Phosphohistidine phosphatase SixA from Pseudomonas poses a mixed chemical problem for a binder. The site is made largely of loops, where arginines and acidic side chains lie among prolines and exposed backbone. A binder must cover the nonpolar patches while offering partners to the polar groups it takes out of water.

Target sequence: MTLWLLRHGEAEPRSEGDEFRPLTDRGRTEVRRSAERLLGQRIDVIYASPYVRAQQTAELVRGVLGHKEPIVTLPWITPDDDVIKAIDLLDDLSGSNILLTTHNPFVSYLAGLLVHGNLQQPLSMATGSLATLEGEMRIAGAMELVELFHP

Starting minibinder, 76 residues: MKSAEEVLEALKPYLTEAEAAHLEKDKSDFEYAYERFLKEHPNGTVEELLDKLLRQFIAVANRREAIRKVLEEAAQ

In silico complex, binder last:
């Protein structure tokens, strides 16, 4: 099974609250470049954090791919969510080949946990970065990093 | 306290090209995190700000002492 981890594109530095910060024009460009790397891949479900920038990122990817199904919102993949708790839920998500659209530090520590089985080796991800993980289960130390793309 | 932009500029001499490029792509998130910390924690320490920033901006996490120095100067 394939797990794609996508960090949202560049977002505006100011808003009424962090959860409402929208993508910049540069951020939308970053996301389109990363989405192009997914062309031809079978993605069963696109998941995203409820934060505006993650939702916008996921919708841009959905549009580029022509993915018919709506984005599925996960409330436990926000920037400060506990990756230890999140990984307990991850393997039970619907779909064999899935995309998670989320944030640092969450995405970097989740990737490191899946690949290395510990929290001491987070994966360095910039805005719009796309990590491709493969494995039989979405559990700690059980996945391999196949590609890390920086747009 | 100095602005987020001034702090980012002061960091560049201590960074590799790759580290600087990653941090530049993260500029907006850095500005937000820095400004939010100062607003929400007016009595916050340099150590607390350093811990928050290094957790979020992993591309520069191995530069703890350089960033501490820059933040200490920014707080003067």
């Amino acid at each position: 099974m394939t797990l794609w981890l996508l960090r949202h594109g560049e977002a505006e530095p100011r808003s009424e609250g962090d959860e409402f910060r929208p993508l910049t024009d540069r951020g939308r460009t970053e996301v389109r470049r990363s989405a192009e790397r997914l062309l031809g891949q079978r993605i069963d479900v696109i998941y995203a954090s409820p934060y505006v920038r993650a939702q916008q990122t996921a919708e841009l990817v959905r549009g580029v791919l022509g993915h018919k199904e709506p984005i599925v919102t996960l409330p436990w993949i926000t920037p400060d969510d506990d990756v230890i708790k999140a990984i307990d839920l991850l393997d039970d998500l619907s779909g064999s080949n899935i995309l998670l659209t989320t944030h640092n530090p969450f995405v970097s520590y989740l990737a490191g946990l899946l690949v290395h089985g510990n929290l001491q080796q987070p994966l360095s991800m910039a805005t719009g970065s796309l990590a491709t993980l493969e494995g039989e289960m979405r559990i700690a130390g059980a996945m391999e990093l196949v590609e890390l793309f920086h747009p | 306290m100095k602005s987020a932009e001034e702090v980012l500029e002061a960091l560049k001499p201590y960074l590799t090209e790759a580290e600087a490029a990653h941090l530049e792509k993260d500029k907006s998130d850095f500005e937000y995190a820095y400004e939010r910390f100062l607003k929400e924690h007016p009595n916050g320490t340099v150590e607390e700000l350093l811990d928050k920033l290094l957790r979020q901006f992993i591309a520069v996490a191995n530069r703890r002492e350089a960033i501490r120095k820059v933040l200490e100067e920014a707080a003067q």

Every verdict on binding here comes from scoring the interface of a predicted structure, so neither structures nor outcomes are measured. Each variant is made from the parent, the best design so far. Mutated residues belong to the binder, and the partners they touch belong to the target.

Q: What does L11F+K25R+A59V do? On helix 2, K25 pairs with target E30, rests on A126 and hydrogen-bonds to the P151 backbone, close to the like charge of R26. L11 on helix 1 has no steady partner, and loop residue A59 grazes S124.

A: The score is essentially unchanged, and the parent stays. R25 keeps the favorable contacts of lysine, F11 finds no lasting partner, and V59 still only brushes S124.

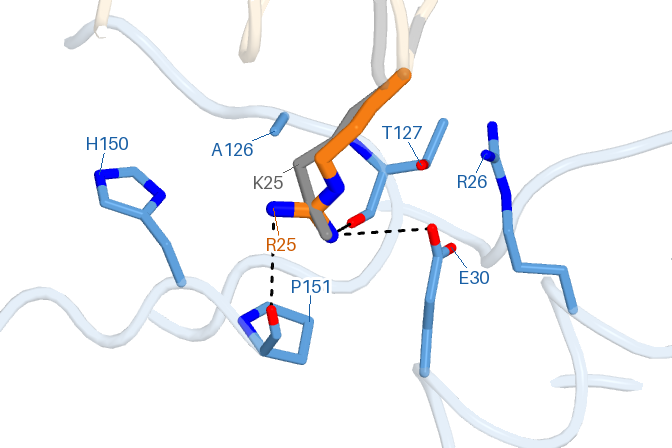
K25R near target R26, E30, A126 and P151, with the old side chain gray, the new one orange and target residues blue. Each close-up shows one of several predicted models, with close polar atoms joined by dashes; only those that persist from model to model count as bonds in the text.

Q: How does D26S+Y32W+R55S fare? On helix 2, D26 forms a salt bridge with target R7, and Y32 lies against P13, D18 and R21. On helix 3, R55 pairs with D80 and leans on P105.

A: It is a poorer predicted binder, with no reliable placement on the target. Removing two charge pairs is a plausible cause, though the bulkier tryptophan may contribute.

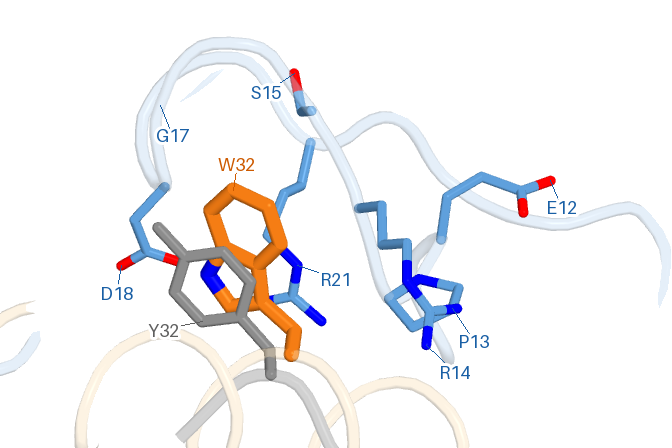
Y32W laid onto the parent's pose, near target P13, D18 and R21.

Q: What about H22S+E31A+Q56D? All three make only glancing contacts: H22 (helix 2) with target S124, A126 and H150, E31 (helix 2) with P13, and Q56 (helix 3) with N104 and P105.

A: The combination is predicted to weaken binding. Its pose is uncertain, and such light contacts do not explain the loss.

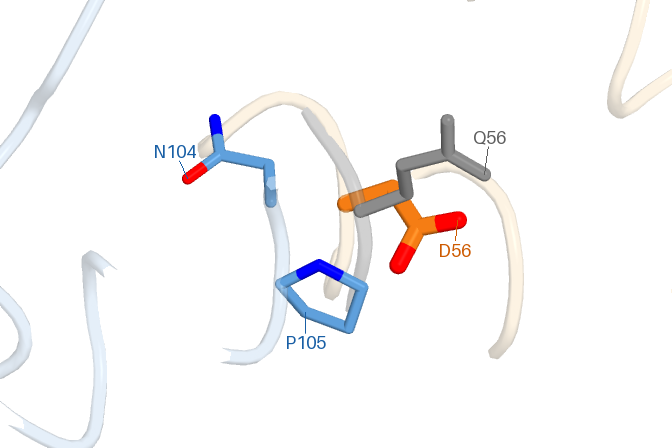
Q56D beside target N104 and P105.

Q: What follows from E31A+Y32D+E35Q, all on helix 2? E31 skims target P13, Y32 covers P13, D18 and R21, and E35 pairs with R14.

A: These mutations are expected to reduce affinity, and no dependable pose emerges. Aspartate would replace a broad ring with a negative charge near target D18, while glutamine cannot keep the salt bridge. Either could matter.

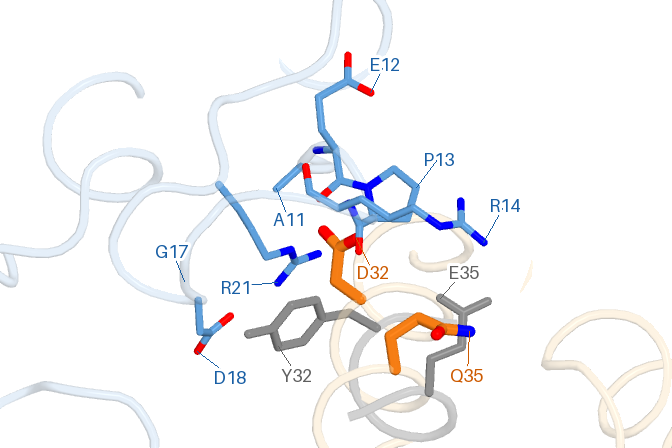
Y32D+E35Q on the parent's pose, with target P13, R14, D18 and R21.

Q: How does D26H+E31D+A59S compare? D26 pairs with target R7, whereas E31 and A59 just reach P13 and S124, respectively.

A: It is inferior by the score and cannot be placed with confidence. Losing the carboxylate that faces R7 is the likeliest reason.

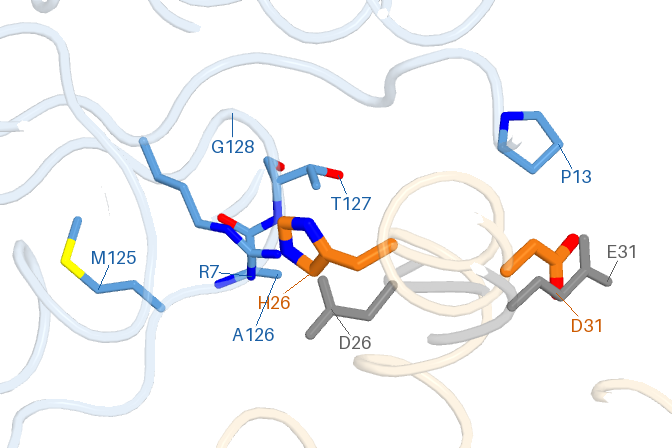
D26H+E31D overlaid on the parent's pose, near target R7, P13 and T127.

Q: What happens with K25I+Y32H+Q56G? K25 engages target E30, A126 and P151, Y32 sits on P13, D18 and R21, and Q56 brushes N104 and P105.

A: Predicted binding weakens, and the pose is unresolved. Isoleucine lacks lysine's polar tip, histidine offers a smaller ring, and glycine may loosen helix 3, so the blame could be shared.

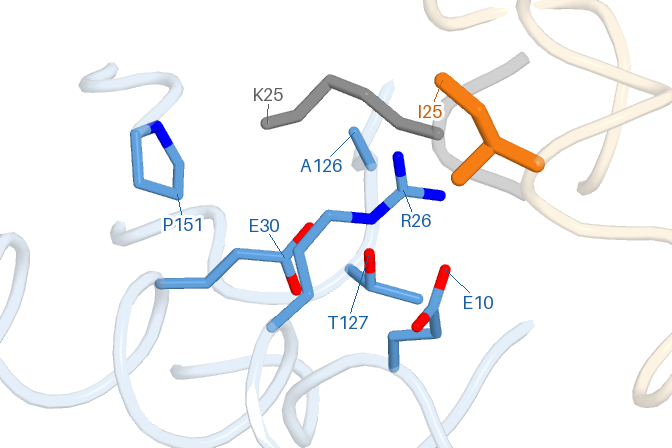
K25I among target R26, E30, A126 and P151.

Q: And E24D+K25L+E35Q? On helix 2, E24 lightly touches target R26, while K25 and E35 form salt bridges with E30 and R14.

A: This is a poorer predicted binder without a trustworthy pose, perhaps because neither salt bridge can form.

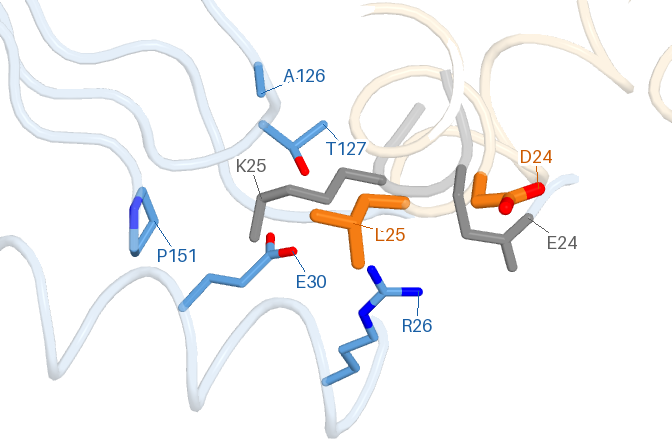
K25L+E24D on the parent's pose, near target R26, E30 and A126.

Q: What comes of K25R+D29E+Q56E? K25 pairs with target E30 near R26, D29 on helix 2 bridges R7 and R21, and Q56 skims N104 and P105.

A: The variant is superior by the score and becomes the parent. R25 gives up E30 but lies against A126 and P151, with backbone hydrogen bonds involving T127 and P151. E29 keeps the R21 bridge, loses R7 and reaches H8, while E56 makes a backbone hydrogen bond to N104. Longer side chains at 25 and 29 may seat helix 2 better, although K25R brings no gain in its earlier combination.

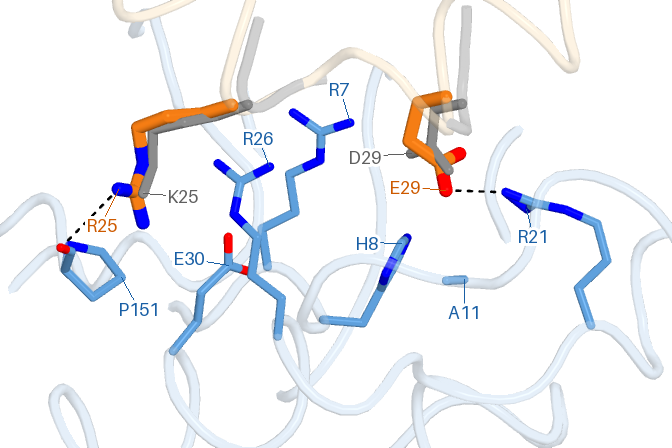
K25R+D29E with target R7, H8, R21, E30 and P151.

Q: What does E24W+E29M+E56D do to this parent? E24 grazes target R26, E29 contacts H8 and pairs with R21, and E56 bonds to N104.

A: It is expected to reduce affinity sharply, and its placement is unreliable. Methionine has roughly glutamate's reach without its charge, which points to the R21 pairing, though the other mutations may add to the loss.

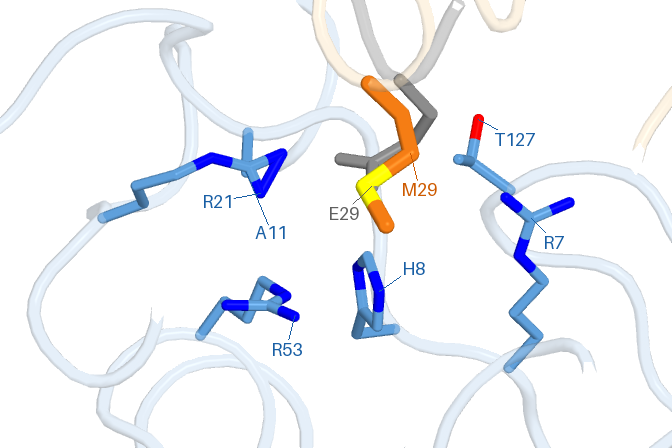
E29M laid onto the parent's pose, near target R7, H8 and R21.

Q: How does H22Q+I58P+A59V turn out? In this parent H22 rests on target H150. In the loop after helix 3, I58 lies across Y109, P122 and S124, and A59 has a backbone hydrogen bond to S124.

A: It is a far better predicted binder, and all three mutations carry forward. Q22 sits against S124 and hydrogen-bonds to its backbone, P58 touches only P122, and V59 keeps the S124 bond. Binder D26 takes over from R25 against target A126 but loses a bond to the T127 backbone. Proline may stiffen the loop while glutamine secures the same target segment, but neither is tested alone.

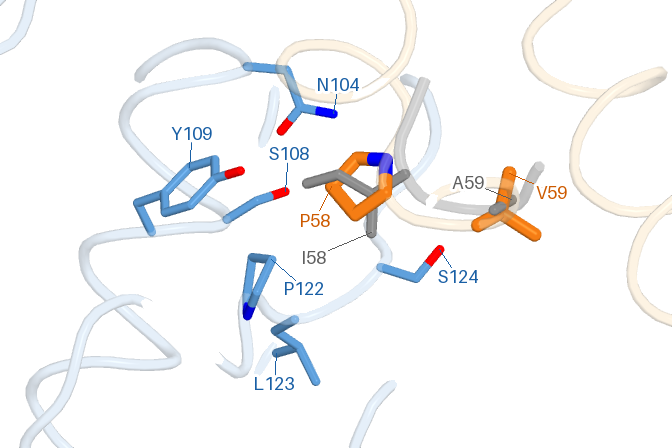
I58P+A59V beside target Y109, P122 and S124.

Q: What is the effect of E29R+Y32K+R55M? E29 pairs with target R21 and touches T127, Y32 covers P13 and R21, and R55 engages D80 and P105.

A: The variant is far inferior by the score and has no settled pose. Two new positive charges facing R21 probably turn attraction into repulsion.

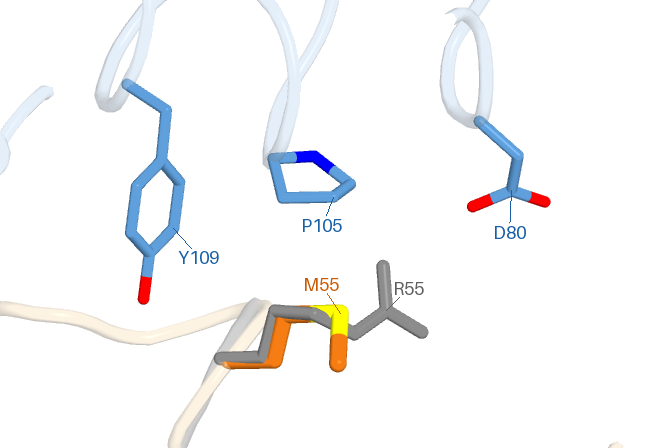
R55M on the parent's pose, with target D80, P105 and Y109.

Q: What about E56I+N62G+I67L? E56 has a backbone hydrogen bond to target N104 and leans on P105. N62 in the loop and I67 on helix 4 have no lasting target contact.

A: This set is expected to enhance affinity and becomes the parent. I56 keeps the backbone bond, which needs no acidic side chain, and G62 and L67 remain without steady partners. Binder Y32 gains a hydrogen bond to target D18, while binder R55 loses its bridge to D80. These contacts do not clearly explain the gain.

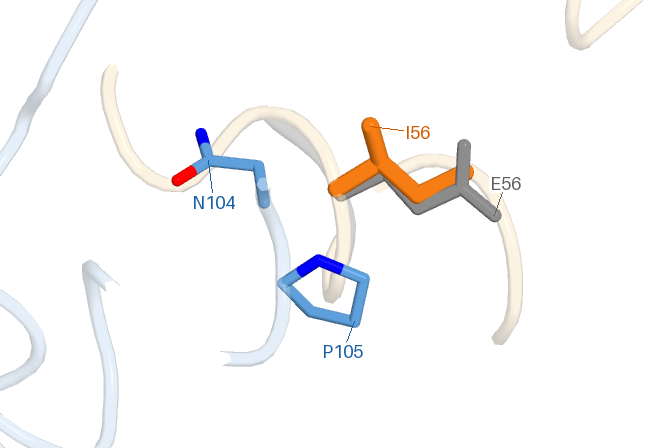
E56I next to target N104 and P105.

Q: How does Q22K+Y32K+P58S fare? Q22 hydrogen-bonds to target S124, Y32 covers P13, D18 and R21 while bonding to D18, and P58 rests on P122.

A: It is predicted to weaken binding greatly, leaving the pose in doubt. Lysine near R21 and a more flexible loop are both plausible causes.

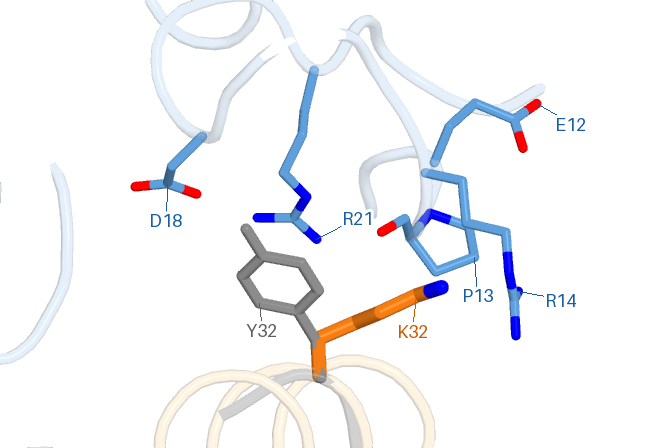
Y32K overlaid on the parent's pose, near target P13, D18 and R21.

Q: What happens with D26H+E29S+V59L? D26 and E29 pair with target R7 and R21 and touch A126 and T127, and V59 has its backbone bond to S124.

A: The result is a far poorer predicted binder with no reliable placement. Both arginines lose their acidic partners, which probably matters more than the larger loop residue.

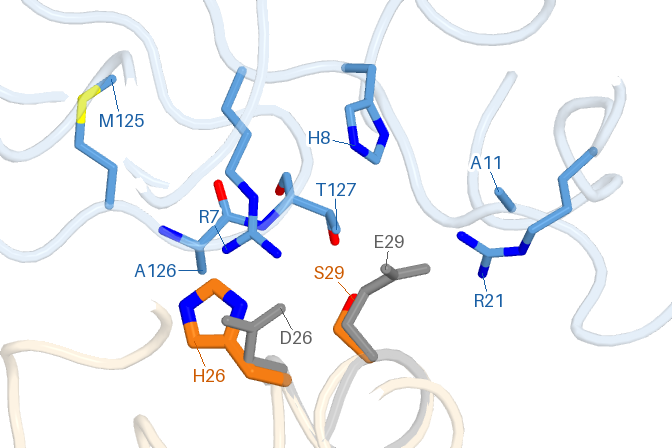
E29S+D26H on the parent's pose, with target R7, R21, A126 and T127.

Q: And Q22H+R25H+Y32Q? Q22 bonds to target S124, R25 makes backbone hydrogen bonds involving R26, H150 and P151, and Y32 lies on P13, D18 and R21.

A: Predicted affinity holds about level, so the parent is kept. H22 lies along target S124, M125 and A126. H25 keeps the R26 bond and hydrogen-bonds to E30 and T127, and Q32 touches P13 while bonding to R21 and the A11 backbone. The new polar contacts appear to compensate for the old.

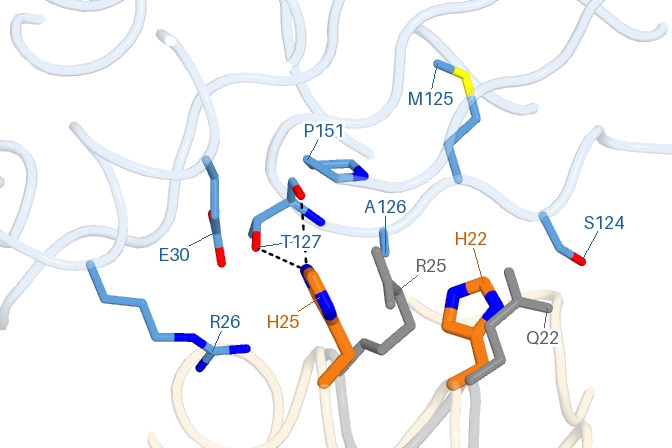
R25H+Q22H among target E30, S124, M125, A126 and T127.

Q: What does Q22I+Y32H+A61E bring? Q22 and Y32 hydrogen-bond to target S124 and D18, respectively, and loop residue A61 has no steady partner.

A: By the score, it is inferior. I22 rests on A126, H32 keeps tyrosine's partners and adds a bond to the P13 backbone, and E61 grazes P122. Binder R25 shifts from target R26 and H150 to E30. Since H32 stays well engaged, the lost S124 bonds may be the larger cost.

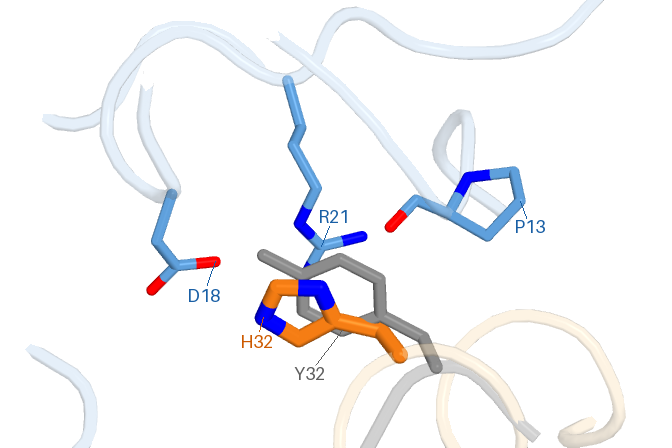
Y32H beside target P13, D18 and R21.

Q: How does R25L+Y32F+R36N compare? R25 bonds with target R26, H150 and P151, Y32 hydrogen-bonds to D18, and R36 on helix 2 forms a salt bridge with that same aspartate.

A: The mutations are expected to reduce affinity. L25 touches only A126, F32 keeps the ring contacts without the hydrogen bond, and N36 has no stable partner. Binder S28 also trades its bond to target E10 for one to the A11 backbone. Nonpolar contact apparently cannot replace the lost polar links.

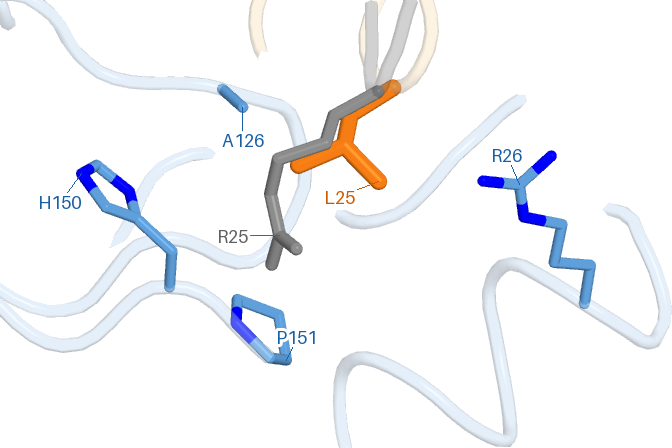
R25L near target R26, A126, H150 and P151.

Q: What follows from E29S+R36Y+I56T? E29 pairs with target R21, R36 pairs with D18, and I56 has a backbone bond to N104.

A: Binding is predicted to weaken substantially, and the pose is uncertain. The loss of two salt bridges is the likely reason.

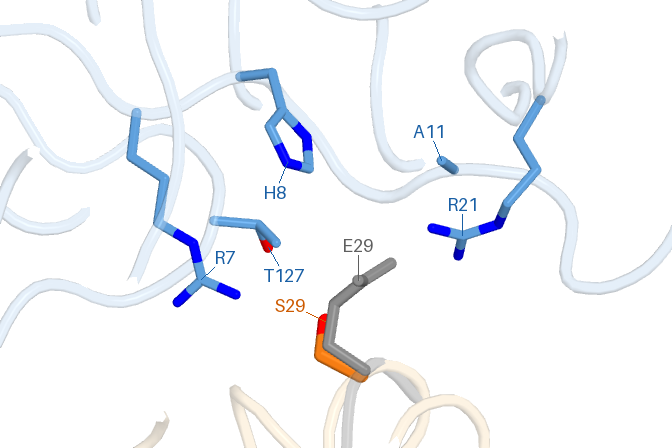
E29S laid onto the parent's pose, near target R7, H8, R21 and T127.

Q: Which design is best overall?

A: The one carrying H22Q+K25R+D29E+Q56I+I58P+A59V+N62G+I67L. It is a far better predicted binder than the starting design, and its interface is modelled with confidence.

Final sequence: MKSAEEVLEALKPYLTEAEAAQLERDKSEFEYAYERFLKEHPNGTVEELLDKLLRIFPVVAGRREALRKVLEEAAQ

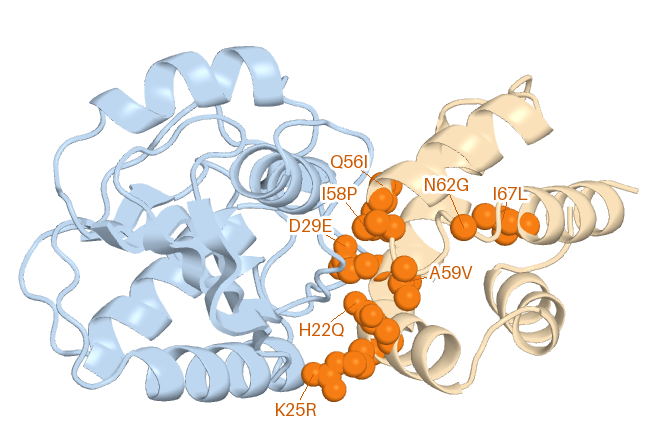
The final complex, with the target pale blue, the binder pale orange and side chains that differ from the start as orange spheres.

Q: What does this target want from a binder?

A: Since mutations always come in groups, each preference is an inference. The predictions most clearly favor acids on helix 2, with D26 facing target R7 and E29 facing R21. Every variant that removes either charge is inferior by the score, and far inferior whenever position 29 loses it.

Around these acids, the predictions favor hydrogen-bonding side chains: glutamine or histidine at 22 near target S124, and arginine or histidine at 25 near P151. Tyrosine at 32 both covers P13 and bonds to D18, although glutamine is tolerated in one combination. Binder S28 and R36 add polar links to target E10 and D18.

On helix 3 and the following loop, the favored design sets R55 against target P105 and P58 against P122, with I56 and V59 making backbone bonds to N104 and S124. The salt bridge to target D80 appears dispensable. The predictions argue against neutral or basic replacements for the two acids, aliphatic residues at 22 or 25, and a charge of either sign at 32.